The starting design is a 125-residue nanobody with no well-defined predicted position on its target, ribose 5-phosphate isomerase from Clostridiaceae. All structures and binding effects described here are computed, not measured. Residues are numbered sequentially along each chain rather than by an antibody convention.

Target sequence: MKRYFNDKEKVYSKIINMLCKYQGLSKKELLSILKDESCRYLFFLLVNKYECYDLDILKRDFPSVNKNNMKNNIKKAKEKLLLNKHIRDMYFEAEEVIDRAK

Starting binder: QVQLQESGGGLVQAGGSLRLSCTTSGFDFELFWMSWFRQAPGEEREFVGEISRRGSNTRYADSVKGRFTISRDNAKNTFYLQMNSLKTEDTAVYYCARKLILAGGRTDPLFYSPWGQGTQVTVSS

Predicted structure:
Amino acid sequence: MKRYFNDKEKVYSKIINMLCKYQGLSKKELLSILKDESCRYLFFLLVNKYECYDLDILKRDFPSVNKNNMKNNIKKAKEKLLLNKHIRDMYFEAEEVIDRAK
Amino acid sequence: QVQLQESGGGLVQAGGSLRLSCTTSGFDFELFWMSWFRQAPGEEREFVGEISRRGSNTRYADSVKGRFTISRDNAKNTFYLQMNSLKTEDTAVYYCARKLILAGGRTDPLFYSPWGQGTQVTVSS
Repeated sequence: MKRYFNDKEKVYSKIINMLCKYQGLSKKELLSILKDESCRYLFFLLVNKYECYDLDILKRDFPSVNKNNMKNNIKKAKEKLLLNKHIRDMYFEAEEVIDRAK
Repeated sequence: QVQLQESGGGLVQAGGSLRLSCTTSGFDFELFWMSWFRQAPGEEREFVGEISRRGSNTRYADSVKGRFTISRDNAKNTFYLQMNSLKTEDTAVYYCARKLILAGGRTDPLFYSPWGQGTQVTVSS
């Protein structure tokens, strides 16, 4: 399955919209919650799974993201997922919500 | 449309027991961790405990460990707080709340939406 940049942006927007819809949040409220590092790492794992983990897309909502920290963010997020059952459960809950929207 | 409604509050003597229920509608209850909070007059809402979406995992504030137990029945879209060995310090309005799926291990009220209207628990000496 091939993705162009515009397709990646559309997938990213769908993820944001579904998370907002299922939780009753505005985008502003969602981004405020994602200021928390653990919440942000879960979100980056989801974005990475759906192949839209891209600097140009993420930088608009997450100004601190840059080329130098992109790989480390995913590495740290995967470590948290492996070591913490609570985080694993919440990741799979979010994945299920997004998959239902397809 | 999304609704959380607590019930089961009341007056009880110290040392007694009480069981609260939170009935939910309007969302996929089985996808979410659910939590109980409480608020005494003049204080902020305090985390009491939480339960994972399938009930396999629970967590409690230190002040209630060993005395309070949370359980859930996903077929009824309902979860419960069993309170035993009640103390006057447990007097508060008790709220149920749905934990947001990105909250991680946080218990700050910001990470919960929506909230129930609350039910009063009063423990007399």

Round 1 introduces L100D+L102I into the binder's CDR3, where neither leucine has an identifiable partner. The pair is predicted to impair binding, and the binder remains unplaced. Exchanging a hydrophobic side chain for a charged one may be costly, but no reliable contacts are available to explain the result.

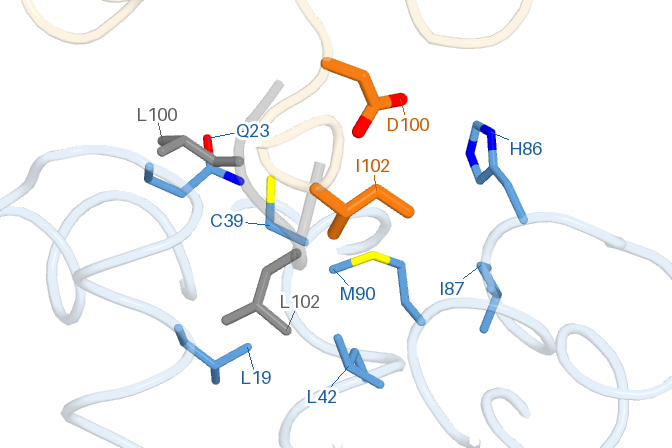
L100D+L102I near target L19, Q23, L42 and M90, with old side chains in gray, new ones in orange and target residues in blue. Here and below, any dashes link polar atoms that lie close in one sampled model; a bond that most other predictions lack is treated as absent in the text.

Round 2 makes R53N+R106K in the starting design, replacing CDR2 and CDR3 arginines that have no assigned contacts. These mutations strengthen predicted binding and are carried forward in the running best. A defined pose emerges, with N53 hydrogen-bonded to target E96 and K106 lying against target D36 in a salt bridge. Both polar side chains plausibly suit their acidic partners, although their contributions cannot be separated.

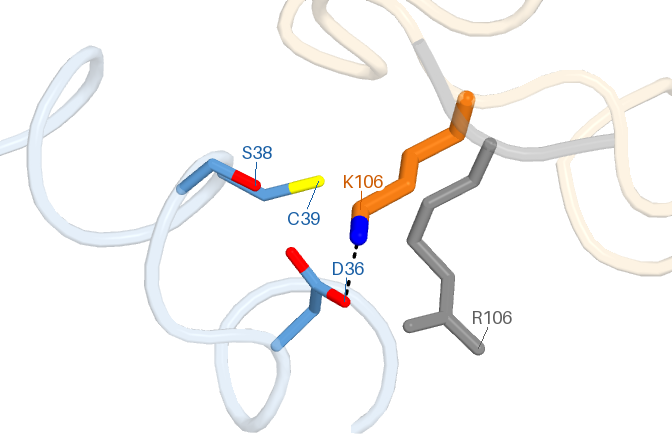
R106K beside target D36, S38 and C39.

Round 3 tests I101L+A103V in CDR3. I101 makes a backbone hydrogen bond to target Q23 and rests against Q23, A94 and V97, while A103 grazes target C39 and M90. With these mutations, predicted affinity falls sharply and the pose becomes uncertain. Moving a side-chain branch at 101 or adding bulk at 103 may disturb a close fit.

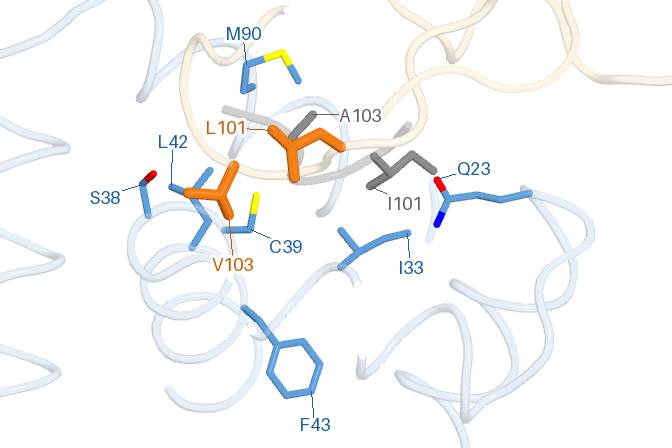
I101L+A103V overlaid on the earlier pose, with target Q23, C39 and M90.

Round 4 tries I101L+G104Q, pairing the same isoleucine exchange with replacement of a glycine that skims target L42, H86 and M90. Relative to the running best, this binder is greatly impaired in modelled binding and cannot be placed reliably. Glutamine may lack room, though I101L could also be responsible.

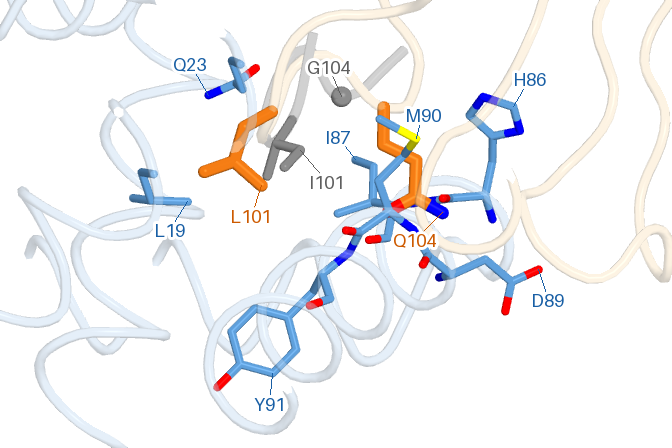
I101L+G104Q overlaid on the earlier pose, with target Q23, H86 and M90.

Round 5 introduces F32Y+L100P. F32, in CDR1, contacts target Y22 and Q23, and L100 meets target Q23 and I33. The pair is predicted to impair binding severely, leaving no clear pose. Proline restricts the backbone and may reshape CDR3, while tyrosine adds a hydroxyl that may find no partner.

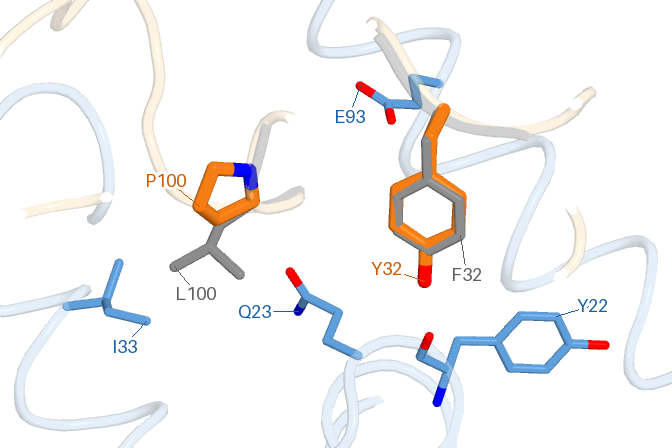
F32Y+L100P overlaid on the earlier pose, with target Y22, Q23 and I33.

Round 6 makes D28Y+N57R. D28, in CDR1, brushes target Y22, and N57, in CDR2, hydrogen-bonds to target D89. These mutations weaken computed binding. The binder sits differently, with Y28 against target S32 and R57 lacking a consistent partner, suggesting that the new aromatic contact does not repay the lost interactions.

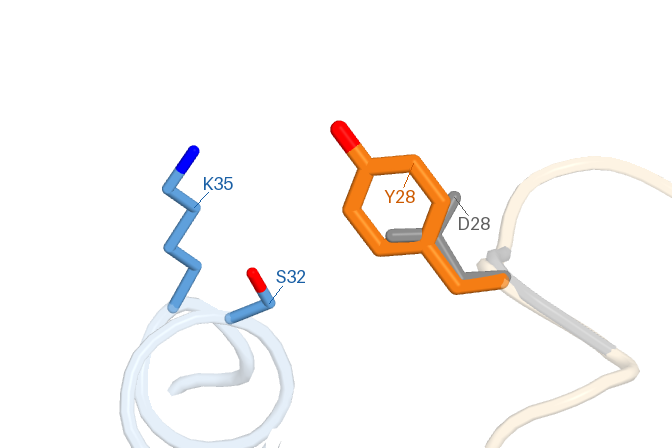
D28Y near target S32 and K35, with the old binder overlaid on the new pose.

Round 7 tests E50L+L100M. E50, in CDR2, hydrogen-bonds to target H86, while L100 lies against target Q23 and I33. When both are replaced, predicted affinity drops steeply and no dependable pose remains. Leucine cannot supply the side-chain hydrogen bond, and flexible methionine may fit less well at 100.

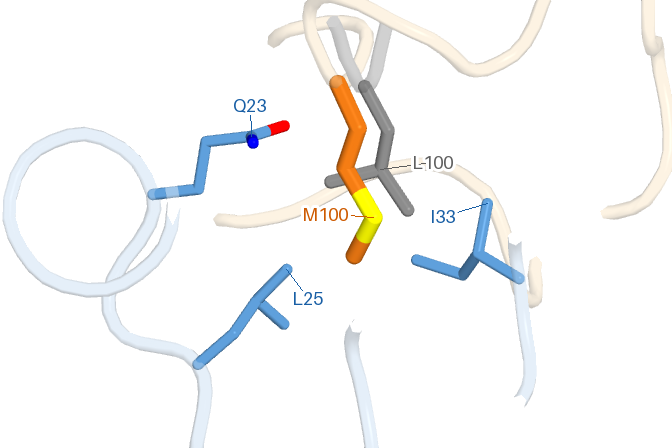
L100M beside target Q23, L25 and I33.

Round 8 introduces E30D+L102I. E30, in CDR1, forms a salt bridge with target R100, and L102 nestles against target L42, F43 and A94. Carrying this pair, the binder is expected to bind less well than the running best. In an altered pose, D30 has no lasting contact and I102 only grazes target L19, Y22 and Q23. Charge and hydrophobicity are preserved, so reach or branching probably matters.

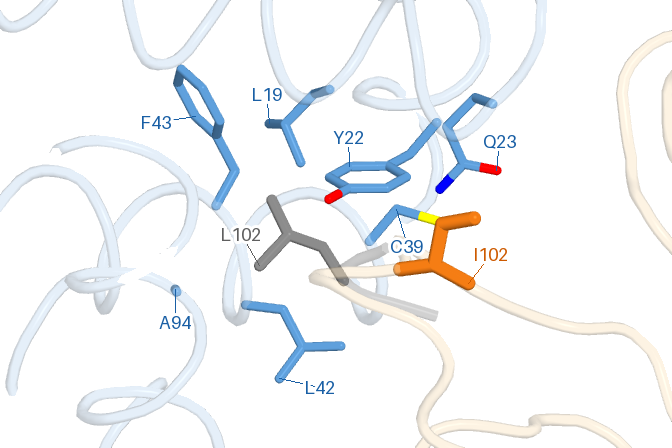
L102I with target L19, Y22, Q23, L42, F43 and A94.

Round 9 makes G105L+L110F in CDR3, where G105 lightly touches target H86 and L110 has no regular partner. The pair is predicted to improve binding greatly and joins R53N+R106K in the running best. L105 now lies against target N84, H86 and I87, and F110 covers target S32 and I33. The larger hydrophobic side chains probably bury previously unused surface, although neither can be credited alone.

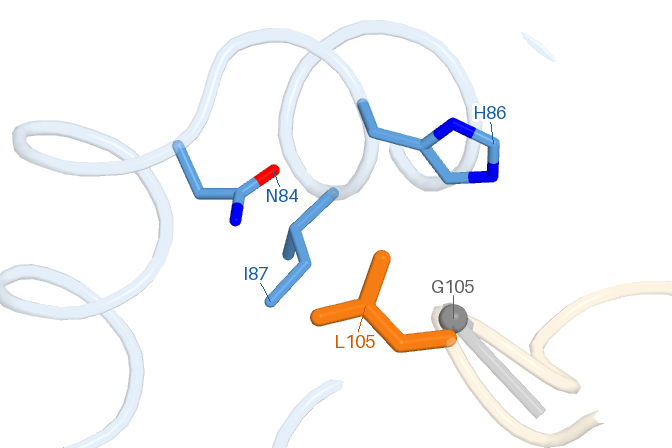
G105L beside target N84, H86 and I87.

Round 10 tests R59E+L100F. R59, in CDR2, rests on target H86, and L100 on target Q23 and I33. These mutations weaken predicted binding substantially. E59 retains the H86 contact, F100 additionally reaches target L25, L30 and L34, and binder R98 gains a hydrogen bond to the backbone of target Y22. However, binder L31, W33 and I101 lose their packing against target Y22, D89 and Q23, respectively. The larger ring may gain local contacts at its neighbours' expense, and the charge reversal may add a cost.

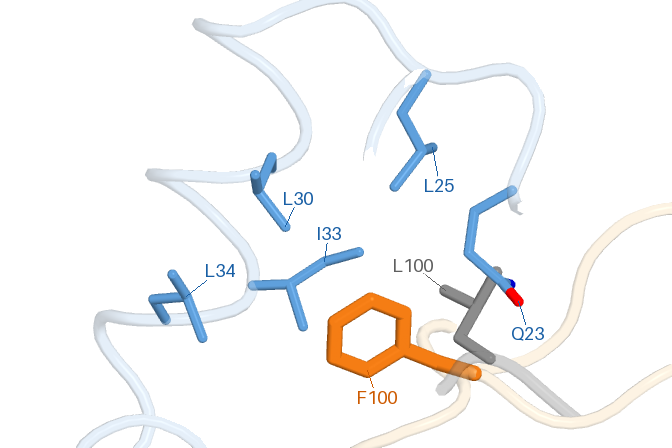
L100F among target Q23, L25, L30, I33 and L34.

Round 11 introduces N53R+I101L. In the running best, N53 only brushes target E93 and E96, while I101 contacts target Q23, A94 and V97. With both mutations, computed affinity falls sharply. R53 meets target E93 and forms a salt bridge with E96, but approaches the target's positively charged R100. L101 loses target A94, and binder L31, W33 and L102 lose packing against target E96, D89 and L42, respectively. Repulsion and a looser fit may outweigh the new salt bridge.

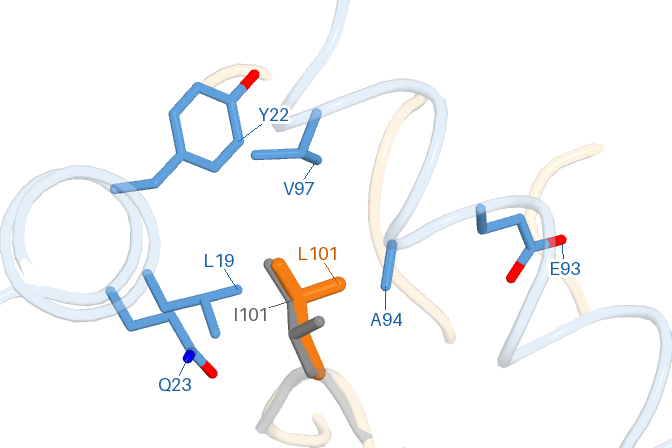
I101L near target Q23, A94 and V97.

Round 12 makes R98K+L105Q. R98, in CDR3, hydrogen-bonds to the backbone of target Q23, and L105 covers target N84, H86 and I87. This binder falls far below the running best in predicted binding. K98 merely skims target Y22 and Q23, while Q105 hydrogen-bonds to target N84 and keeps H86 but loses I87. The new polar bond seems a poor exchange for arginine's bond and leucine's hydrophobic contact.

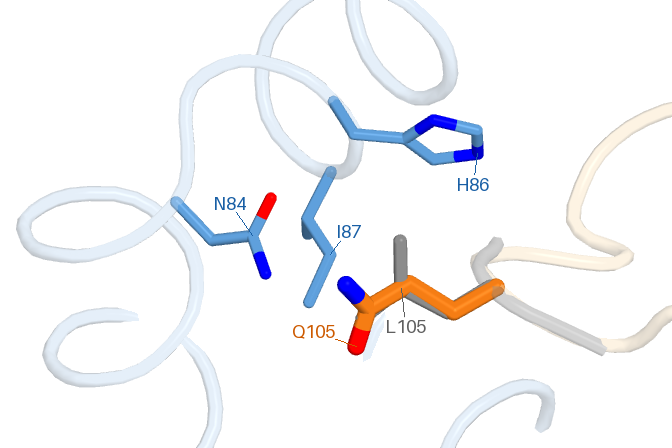
L105Q beside target N84, H86 and I87.

Round 13 tests G104L+F111L in CDR3. G104 grazes target L42 and M90, and F111 sits against target I33, D36 and C39. The pair is predicted to impair binding severely, and the pose is unresolved. Leucine may be too large at 104, as glutamine may have been, or too small to replace the ring at 111.

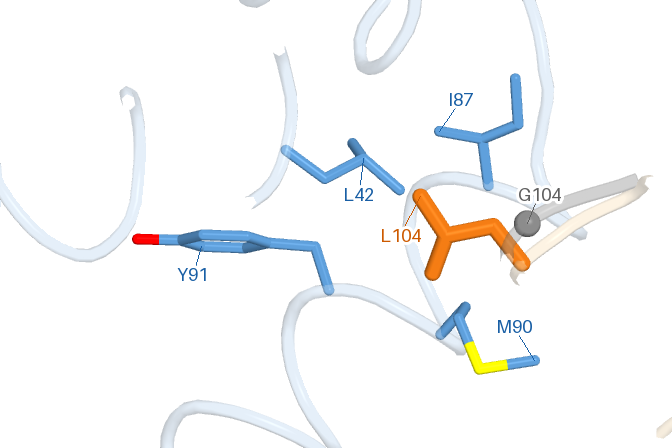
G104L overlaid on the earlier pose, with target L42, I87 and M90.

Round 14 introduces L105S+K106R, altering the leucine on target N84, H86 and I87 and the lysine paired with target D36. These mutations greatly weaken modelled binding, leaving no settled placement. Serine presumably gives up hydrophobic coverage, while arginine keeps the charge but may not reproduce lysine's geometry.

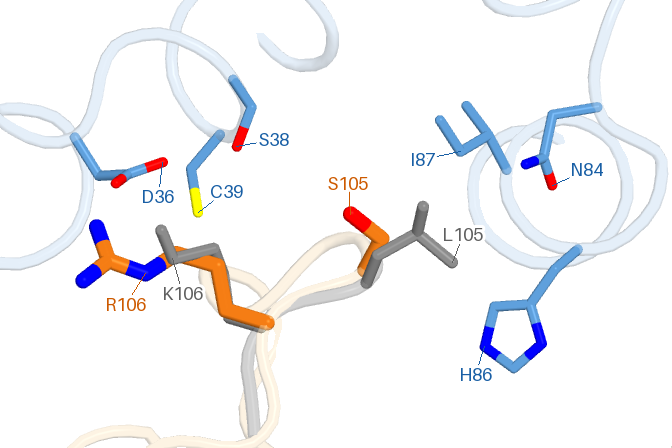
L105S+K106R overlaid on the earlier pose, with target D36, N84, H86 and I87.

Round 15 makes W33H+E50N. W33, in CDR1, spans target H86, D89 and M90, while E50 now touches target H86 only lightly. When both are replaced, predicted affinity drops steeply and the binder's position becomes unclear. Histidine probably cannot cover the surface that tryptophan does, although E50N may contribute.

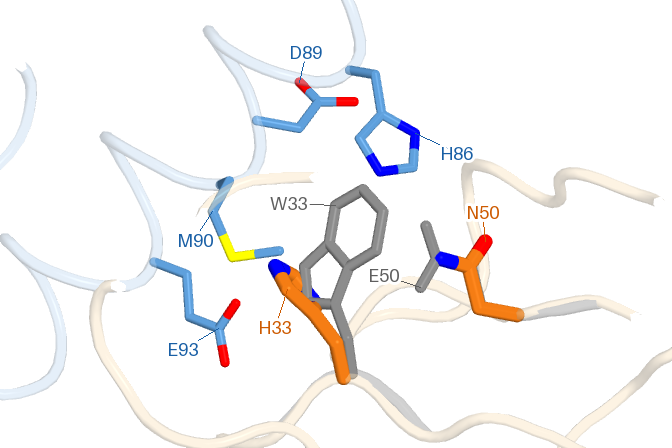
W33H+E50N overlaid on the earlier pose, with target H86, D89 and M90.

Round 16 tests D28N+N57R, revisiting the aspartate that brushes target Y22 and the asparagine bonded to target D89. Compared with the running best, this binder is heavily impaired in computed binding. Neither new residue maintains a target contact. Both rounds containing N57R lose the D89 hydrogen bond, a plausible shared cause, though both also remove the charge at 28.

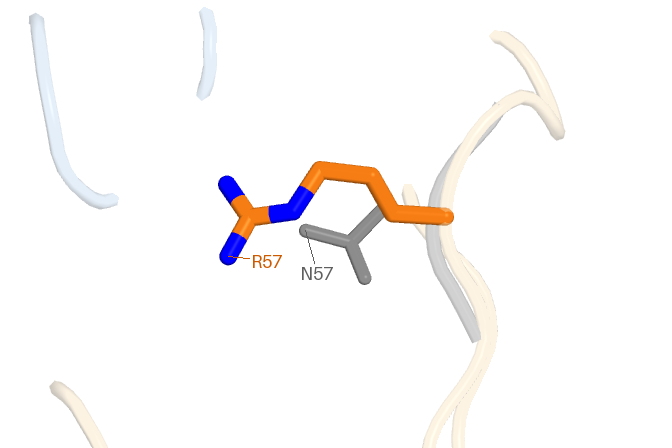
N57R with the old binder overlaid on the new pose and no target residue close enough to draw.

Round 17 introduces F32Y+W33Y. F32 lies against target Y22 and Q23, and W33 against target H86, D89 and M90. The pair is predicted to impair binding greatly and yields no trustworthy pose. Both positions remain aromatic, which suggests that ring size or polarity matters.

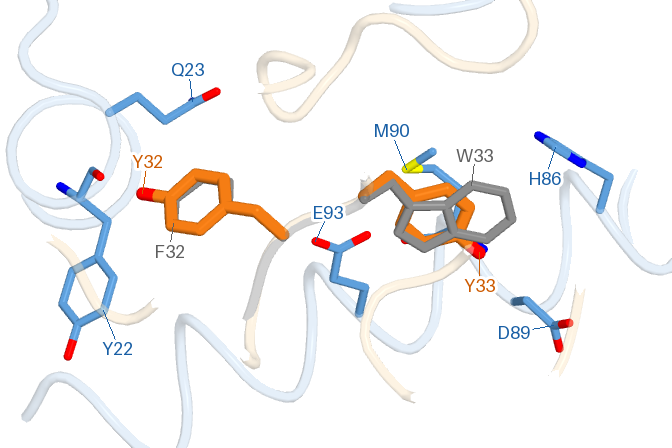
F32Y+W33Y overlaid on the earlier pose, with target Y22, Q23, H86, D89 and M90.

Round 18 makes I101L+L105F, changing the residues that meet target Q23, A94 and V97 and target N84, H86 and I87, respectively. These mutations weaken predicted binding. F105 keeps the same partners, whereas L101 retains target Q23 and V97 but trades A94 for E93. Leucine again misses A94, hinting that isoleucine fits better, although I101L is never tested alone.

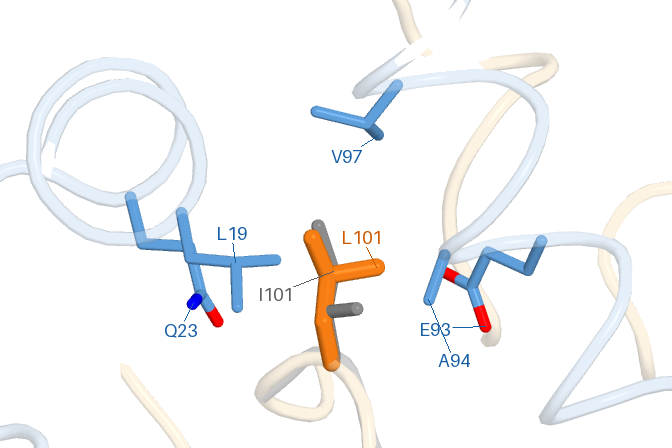
I101L near target Q23, E93, A94 and V97.

Round 19 tests F32Y+F111L, replacing the phenylalanines on target Y22 and Q23 and on target I33, D36 and C39. With this pair, expected affinity falls sharply and the binder cannot be positioned reliably. An added hydroxyl, a lost ring or both could be responsible.

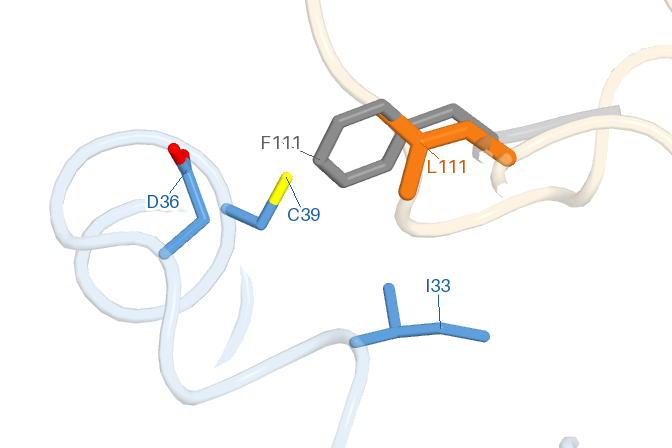
F111L overlaid on the earlier pose, with target I33, D36 and C39.

The best design overall comes from round 9 and carries R53N+G105L+R106K+L110F. Its predicted binding is far better than that of the starting design, and its interface is modelled with moderate confidence.

Final binder: QVQLQESGGGLVQAGGSLRLSCTTSGFDFELFWMSWFRQAPGEEREFVGEISNRGSNTRYADSVKGRFTISRDNAKNTFYLQMNSLKTEDTAVYYCARKLILAGLKTDPFFYSPWGQGTQVTVSS

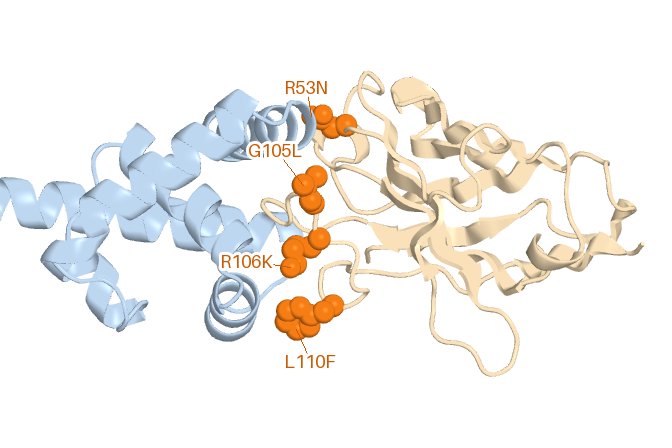
The final complex, with the target in pale blue, the binder in pale orange and the side chains of R53N+G105L+R106K+L110F as orange spheres.

Against this largely helical site, the predictions favor a closely fitted, hydrophobic CDR3. Binder L100 and I101 meet target Q23 and nearby nonpolar residues, L102 lies on target L42, F43 and A94, and F110 and F111 gather around target I33. Position 105 appears to suit a hydrophobic side chain that reaches target I87, while 103 and 104 seem best kept small. Binder L31, F32, W33 and K99 extend the packing across target Y22, H86 and M90.

The predictions also favor complementary polar contacts: salt bridges from binder E30, R54 and K106 to target R100, E96 and D36, respectively, and hydrogen bonds from binder N57 to target D89 and from binder R98 to the backbone of target Q23. They argue against arginine at binder positions 53 and 57, polar residues at 105, smaller side chains at 33 and 111, and even conservative exchanges such as F32Y, I101L and L102I. Because the mutations come in pairs, these individual preferences remain inferences. Taken together, they favor adding contact where the binder makes little while preserving the packing already in place.